Design review of a nanobody against the sulfur carrier protein ThiS

The starting design was a 121-residue nanobody (VHH) that sat across a sheet and an adjoining short helix of ThiS from a Nitrospinota bacterium. All structures and binding effects described here were computed, and however plausible, none was measured. Residues are numbered sequentially along each chain, without an antibody numbering scheme.

Target sequence: MKIMVNGEKKMIADGATIKKMLGEIFKSETGHMAVAVNLNFVPRSEYEAFALKEGDDVEVVSPQAGG

Starting nanobody: QVQLVESGGGLVQAGGSLRLSCTASGYTDNIFVTAWYRQAPGKERELVAAIVLGDRAFYADSVKGRFTISRDNTKNTVSLQMDSLKPEDTAVYYCNAEVANYPSPTVSEFWGQGTQVTVSS

A model of the two together, with the target as the first chain:
Amino acid sequence: MKIMVNGEKKMIADGATIKKMLGEIFKSETGHMAVAVNLNFVPRSEYEAFALKEGDDVEVVSPQAGG
Amino acid sequence: QVQLVESGGGLVQAGGSLRLSCTASGYTDNIFVTAWYRQAPGKERELVAAIVLGDRAFYADSVKGRFTISRDNTKNTVSLQMDSLKPEDTAVYYCNAEVANYPSPTVSEFWGQGTQVTVSS
């Protein structure tokens, strides 16, 4: 299925969760990320169960390194 | 290692305003998300607003345009300005912080004790 991630089109597995999407797209940065879907912030506890849908607009924000 | 203290709750009439504050103390350097949640009696806790990296804000649809989340970096404080309050906004409001555990890829969460907001008609 097709979704938007940070303004770019991405193809992911049908029915992928936020946790699965992060692993597929952001492999090296998956731990320290915050996610919003269709402008709605998604609590971290929901990543494993939140199924993405065709055409979802996903924003992924990574914290800056300290200092 | 992080303590969160909420303040600013109270009783207000519908159409009124309140400003909630969440002050973080302890080891606060790597807080990257601060959020407000609320829970009304008999309902599940729900996200109200979140601020990421101190400048990217998100809102639940039910509060968009009425509530504003902001951060004061000089005081380690995140505020929720609540305008045009409705009786359905009545809930206990909780502050939540997510902390990056560098160099580990893990995240720790911390919660405040909550502050009551009651909106009378």
């Amino acid at each position: 299925m097709k979704i938007m991630v940070n303004g770019e089109k991405k193809m992911i597995a049908d029915g992928a969760t936020i946790k699965k999407m992060l692993g597929e797209i952001f492999k090296s940065e998956t731990g320290h990320m915050a996610v919003a879907v269709n402008l709605n912030f998604v609590p971290r506890s929901e990543y494993e169960a939140f199924a993405l849908k065709e055409g979802d607009d996903v924003e992924v924000v990574s914290p800056q390194a300290g200092g | 290692q992080v303590q969160l203290v909420e303040s600013g709750g109270g009783l207000v009439q519908a159409g009124g305003s309140l400003r909630l504050s969440c002050t973080a103390s302890g080891y606060t350097d790597n807080i990257f998300v601060t959020a407000w949640y609320r829970q009304a009696p008999g309902k599940e806790r729900e996200l109200v607003a979140a601020i990421v990296l101190g400048d990217r804000a998100f809102y639940a649809d039910s509060v968009k345009g009425r509530f504003t989340i902001s951060r004061d970096n000089t005081k380690n404080t995140v505020s929720l300005q609540m305008d045009s309050l409705k009786p359905e906004d009545t809930a206990v409001y909780y502050c939540n912080a997510e902390v990056a555990n560098y160099p580990s890829p893990t995240v720790s969460e911390f919660w405040g004790q909550g502050t009551q907001v009651t909106v009378s008609s």

The binder's Val33, Leu47, Ala50, Val52 and Phe58 gathered around target Phe41, while its Phe32 and Leu53 reached target Pro63. The CDR3 loop wrapped around target His32. Salt bridges joined binder Arg56 to target Glu59 and binder Glu98 to target Arg44. Each variant below was made from, and compared with, the best design at that point, called the parent sequence.

Variant 1. Phe58Ile was predicted to impair binding severely and was dropped. In the parent sequence, this CDR2 ring lay against target Ala36 and Phe41. The variant could not be placed reliably on the target, so its contacts are unknown. Isoleucine is also hydrophobic, but probably lacked the reach and flat face needed to cover this patch.

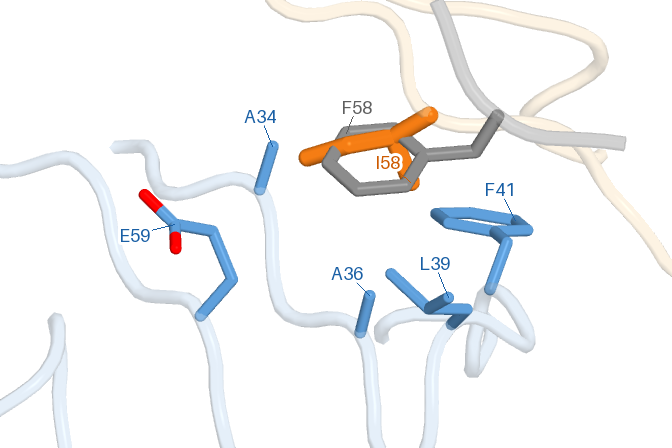
Phe58Ile is shown near target Ala36, Leu39 and Phe41, with the old side chain gray, the new one orange and target residues blue. Throughout, dashed lines are the polar contacts of just the one model drawn; the text goes by what most predictions agree on, which may be fewer bonds.

Variant 2. With Glu98Arg, predicted affinity was much lower, and the parent sequence stayed. The CDR3 glutamate had paired with target Arg44, and the variant had no dependable docking position. The swap put a positive charge opposite another, making repulsion a likely cause.

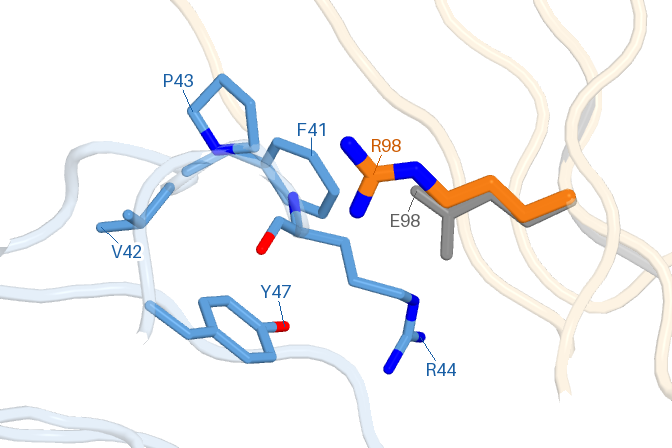
Glu98Arg, laid onto the earlier design's pose, is shown near target Phe41, Pro43 and Arg44.

Variant 3. Tyr59Glu + Ser104Thr was predicted to improve binding and became the parent sequence. In CDR2, binder Tyr59 had grazed target Leu39 and Asn40, and the glutamate grazed only Asn40. In CDR3, threonine kept serine's backbone hydrogen bond to target His32. Binder Phe58 gained contact with target Leu39, and a backbone bond to His32 appeared at binder Asn101 as the one at Pro105 disappeared. The benefit may have come from this resettling, but neither swap could be credited alone.

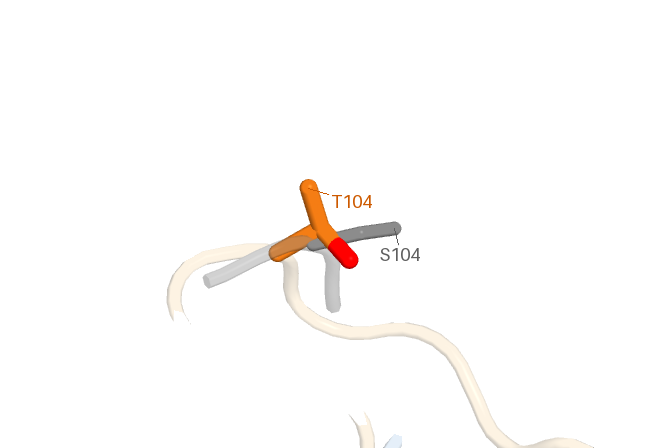
Ser104Thr is shown with no target residue close enough to be drawn.

Variant 4. Asn101Asp + Thr104Arg left predicted affinity about the same and was not kept. Asp101 lost the backbone bond to target His32 and only brushed that residue, while Arg104 preserved its own. A bond made through the main chain can survive a very different side chain, which may explain the tolerance at position 104.

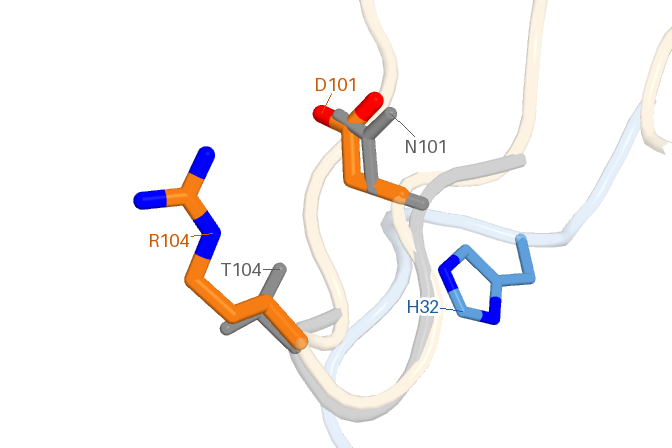
Asn101Asp and Thr104Arg are shown beside target His32.

Variant 5. Phe32Thr + Phe58Val gave a far lower predicted affinity and was discarded. In CDR1, Phe32 had rested against target His32, Met33 and Pro63, while Phe58 had covered target Ala36, Leu39 and Phe41. No trustworthy complex emerged with both rings replaced by small side chains. Lost nonpolar surface was the likely cause, though the earlier result at position 58 suggested that Phe58Val might have been enough by itself.

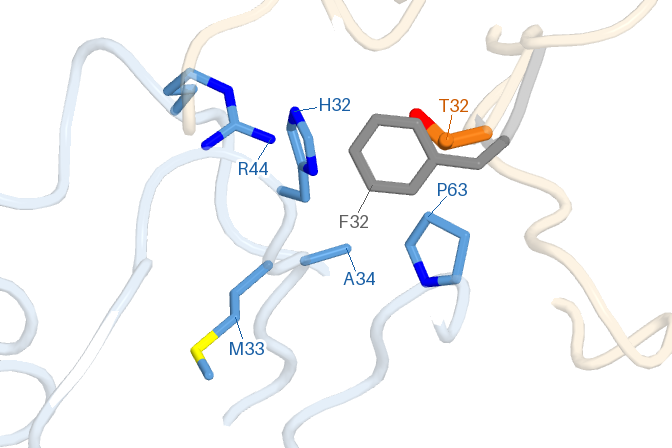
Phe32Thr, laid onto the earlier design's pose, is shown near target His32, Met33 and Pro63.

Variant 6. Phe58Asn was predicted to impair binding, so the parent sequence stood. Asparagine touched target Asn40 and Phe41 and hydrogen-bonded to the Phe41 backbone, but gave up Ala36 and Leu39. The new bond may have helped preserve the pose, yet it apparently could not replace the ring's broad hydrophobic coverage.

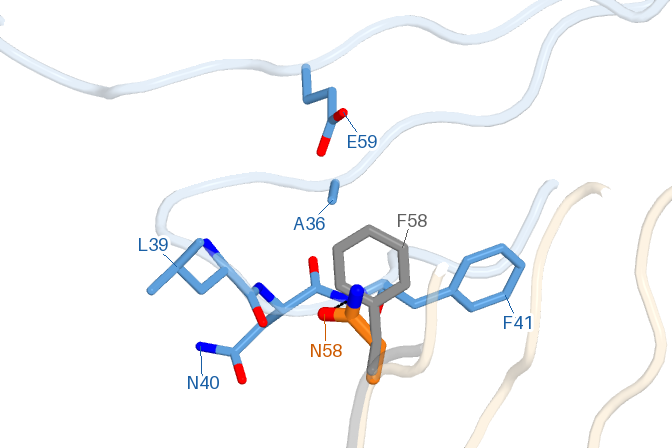
Phe58Asn is shown with target Ala36, Leu39, Asn40 and Phe41.

Variant 7. For Phe32Tyr + Glu98His, predicted affinity was sharply lower, and the pair was set aside. Tyr32 kept target His32 and Pro63 but lost Met33. His98 still leaned on target Arg44, without the salt bridge. Binder Val52 also left target Val61, and binder Asn101 lost its bond to His32. Both the missing charge pair and the added hydroxyl could have contributed.

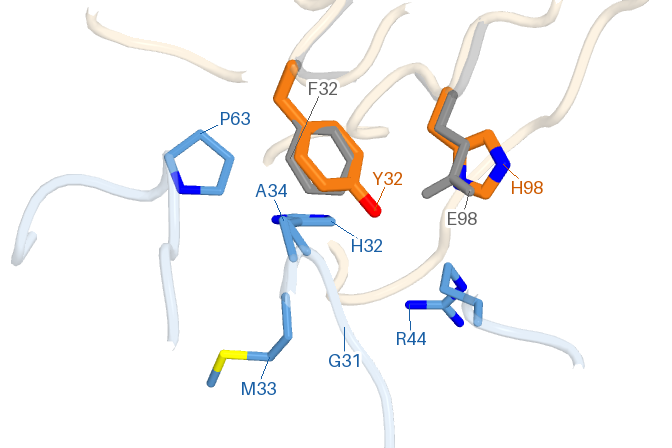
Phe32Tyr and Glu98His are shown among target His32, Met33, Arg44 and Pro63.

Variant 8. Val33Ser + Arg56Ile was predicted to impair binding greatly and went no further. Binder Val33, in CDR1, had touched target Phe41, whereas serine made no lasting contact. In CDR2, Ile56 traded the salt bridge with target Glu59 for nonpolar contact with Val61. Binder Tyr37 gained contact with target Pro43, but Asn101 lost its bond to target His32. Thinning the hydrophobic cover around Phe41 was a plausible cost, though it could not be separated from the lost charge pair.

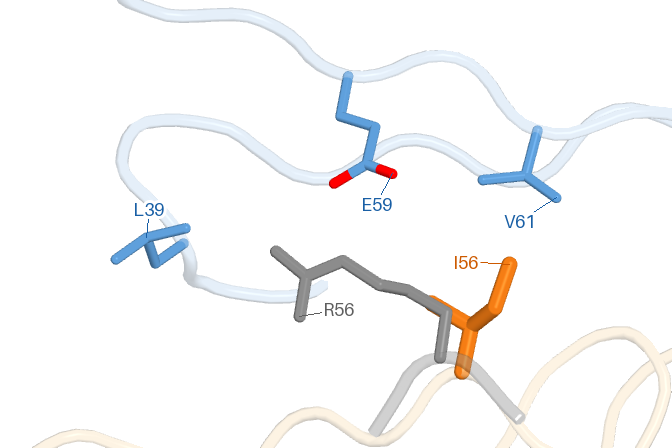
Arg56Ile is shown near target Leu39, Glu59 and Val61.

Variant 9. Predicted affinity was lower with Phe32Tyr + Arg56Tyr, which was not adopted. Tyr32 again kept target His32 and Pro63 and lost Met33, this time adding a hydrogen bond to Arg44. Tyr56 lay against target Val61 in place of the bridge to Glu59, and binder Asn101 again lost its backbone bond. The new contacts seemingly fell short of replacing the old ones.

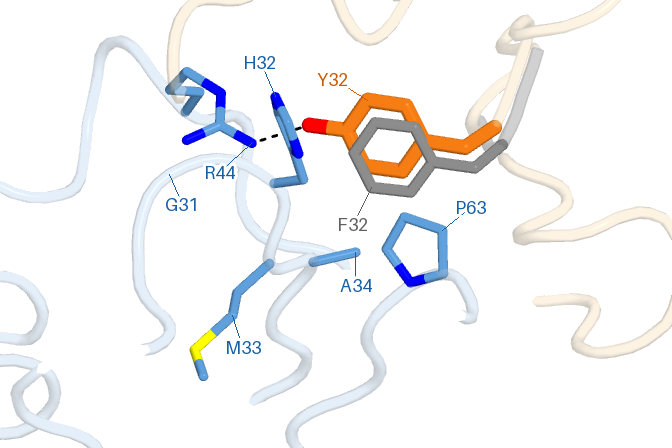
Phe32Tyr is shown with target His32, Met33, Arg44 and Pro63.

Variant 10. Pro105Asp was predicted to improve binding and was carried forward. The CDR3 proline had simply rested against target Glu29. Aspartate kept that contact, added Gly31, and formed hydrogen bonds to the backbone of target Thr30, Gly31 and His32. These residues begin a short helix, where backbone NH groups are typically exposed. A small carboxylate is well suited to capping such a site, which probably explained the gain.

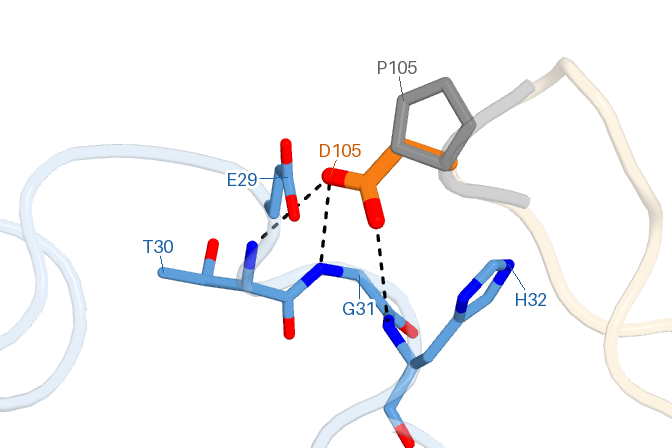
Pro105Asp is shown beside target Glu29, Thr30, Gly31 and His32.

Variant 11. Ala100Met + Asp105Gly lowered predicted affinity, and the parent sequence was retained. In CDR3, Met100 added target Pro63 to alanine's contact with His32, but Gly105 lost the helix-capping bonds and only skimmed His32. Binder Asn101, Tyr102 and Thr104 also lost their hold on His32. New contacts from binder Val52 to target Ala34 and from binder Lys64 to the target Leu39 backbone did not compensate. Removing the cap and adding glycine's flexibility may have loosened the loop, although methionine's bulk could also have displaced it.

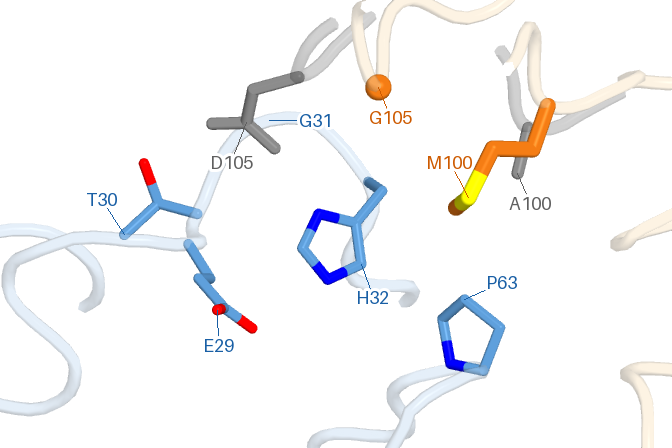
Ala100Met and Asp105Gly are shown with target Glu29, Thr30, Gly31, His32 and Pro63.

Variant 12. Leu53Met + Tyr102Asp was predicted to impair binding and was left behind. In CDR2, Met53 kept target Pro63 but lost Val61. In CDR3, Asp102 made only glancing contact with target His32, where the tyrosine ring had rested. Binder Thr104 and Asp105 lost their bonds to His32, and Asp105 left Gly31, while binder Val52 gained target Ala34. The ring may have helped seat the loop, but its effect was not isolated.

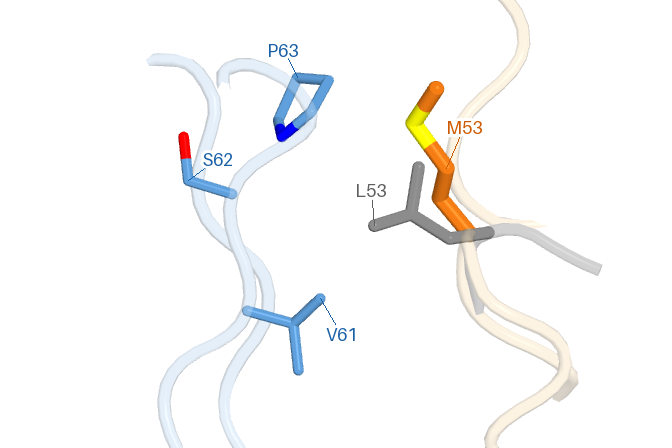
Leu53Met is shown near target Val61, Ser62 and Pro63.

Variant 13. With Arg56Tyr + Glu98Trp, predicted affinity was essentially unchanged, so the parent sequence remained. Both salt bridges disappeared. Tyr56 lay against target Val61, and Trp98 spread across target Ala34, Phe41, Pro43 and Arg44. Binder Val52 gained Ala34, while Asp105 lost contact with target Glu29 and its bonds to Thr30 and Gly31. Tryptophan's broad surface plausibly offset these losses in a way that histidine and arginine could not. The salt bridges therefore appeared replaceable, given enough packing.

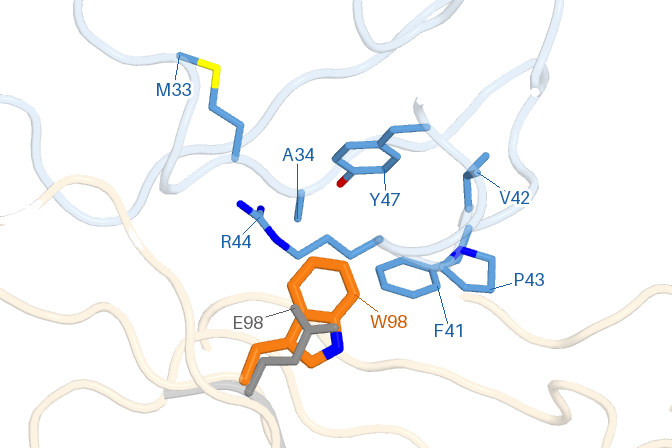
Glu98Trp is shown with target Ala34, Phe41, Pro43 and Arg44.

Variant 14. Predicted affinity was higher for Asp55Val + Ala100Pro, which became the parent sequence. Neither residue at CDR2 position 55 made a persistent contact with the target. Pro100 kept target His32 and added Pro63. Binder Phe32 lost contact with His32, and Arg56 lay less closely against target Glu59 while keeping its salt bridge. Proline may have stiffened CDR3 while adding compact nonpolar contact, but an indirect effect of removing the charge at position 55 could not be excluded.

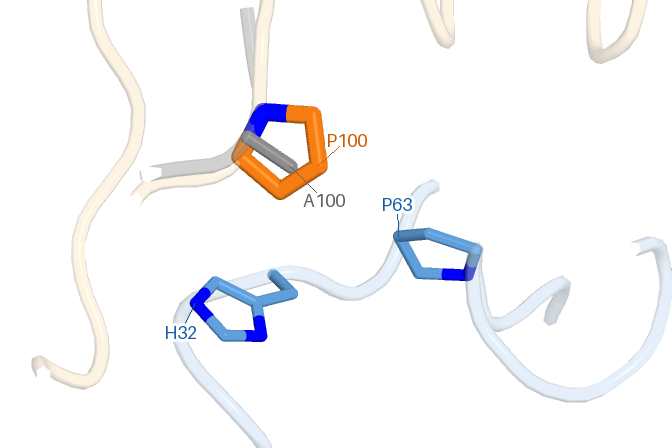
Ala100Pro is shown with target His32 and Pro63.

Variant 15. Val52Ile + Thr104Ile made little difference to predicted affinity and was not retained. In CDR2, Ile52 touched target Phe41 and Val61 as valine had, although its neighbor Leu53 lost Val61. Ile104 kept the backbone bond to target His32. The extra carbon at position 52 reached no new partner, consistent with the flat result.

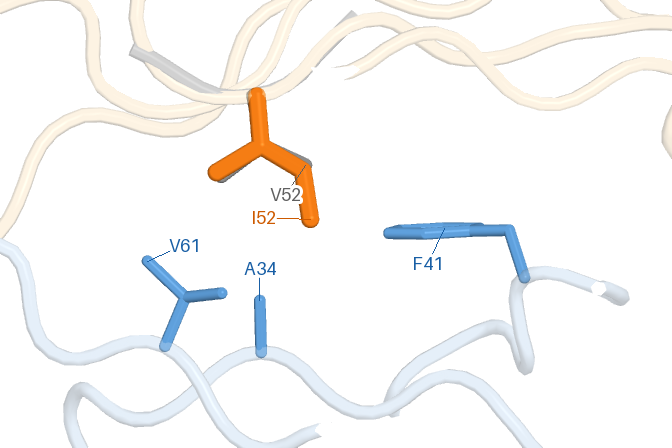
Val52Ile is shown among target Ala34, Phe41 and Val61.

Variant 16. Thr104Ser left predicted affinity about level, and threonine stayed. Restoring serine preserved the backbone bond to target His32, as every residue tried here had. This hinted that Tyr59Glu mattered more in variant 3, although the surrounding sequence had since changed.

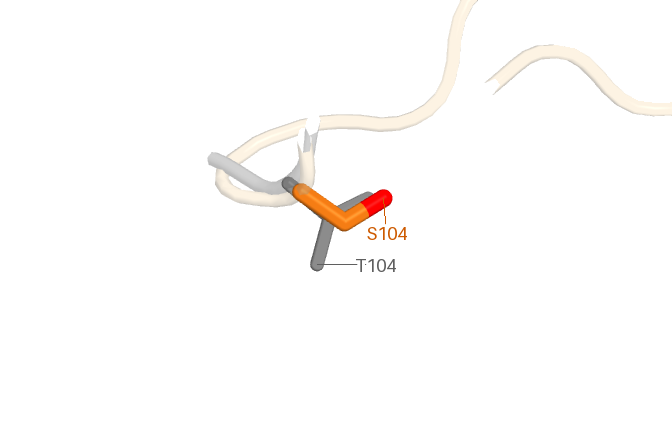
Thr104Ser is shown with no target residue near enough to be drawn.

The best design overall was variant 14, which carried Asp55Val + Tyr59Glu + Ala100Pro + Ser104Thr + Pro105Asp. Its predicted affinity was far higher than that of the starting design, and its interface was modelled with confidence.

Final nanobody: QVQLVESGGGLVQAGGSLRLSCTASGYTDNIFVTAWYRQAPGKERELVAAIVLGVRAFEADSVKGRFTISRDNTKNTVSLQMDSLKPEDTAVYYCNAEVPNYPTDTVSEFWGQGTQVTVSS

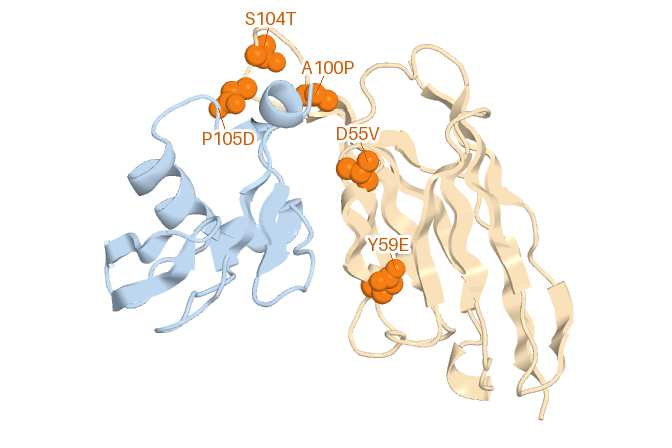
The whole final complex is shown with the target pale blue, the binder pale orange and the side chains that differ from the start as orange spheres.

Taken together, the predictions favored hydrophobic cover over the target's sheet and around Phe41. Binder Phe58 spanned target Ala36, Leu39 and Phe41, supported by aliphatic residues at binder positions 33, 47, 50, 52 and 53. Binder Phe32 finished against target Ala34, Val61, Ser62 and Pro63. At the target's short helix, the predictions favored a capping aspartate at binder position 105. The preferred loop also had a compact proline at 100, a tyrosine at 102 and backbone bonds to target His32, while position 104 accepted varied side chains. Binder Arg56 and Glu98 complemented target Glu59 and Arg44, although tyrosine and tryptophan together served about as well.

The predictions argued most clearly against a smaller, nonaromatic residue at binder position 58 and a positive charge at 98. With less certainty, because these swaps came in pairs, they also disfavored replacing binder Phe32, making position 33 polar, or giving up Leu53, Tyr102 or the cap formed by Asp105.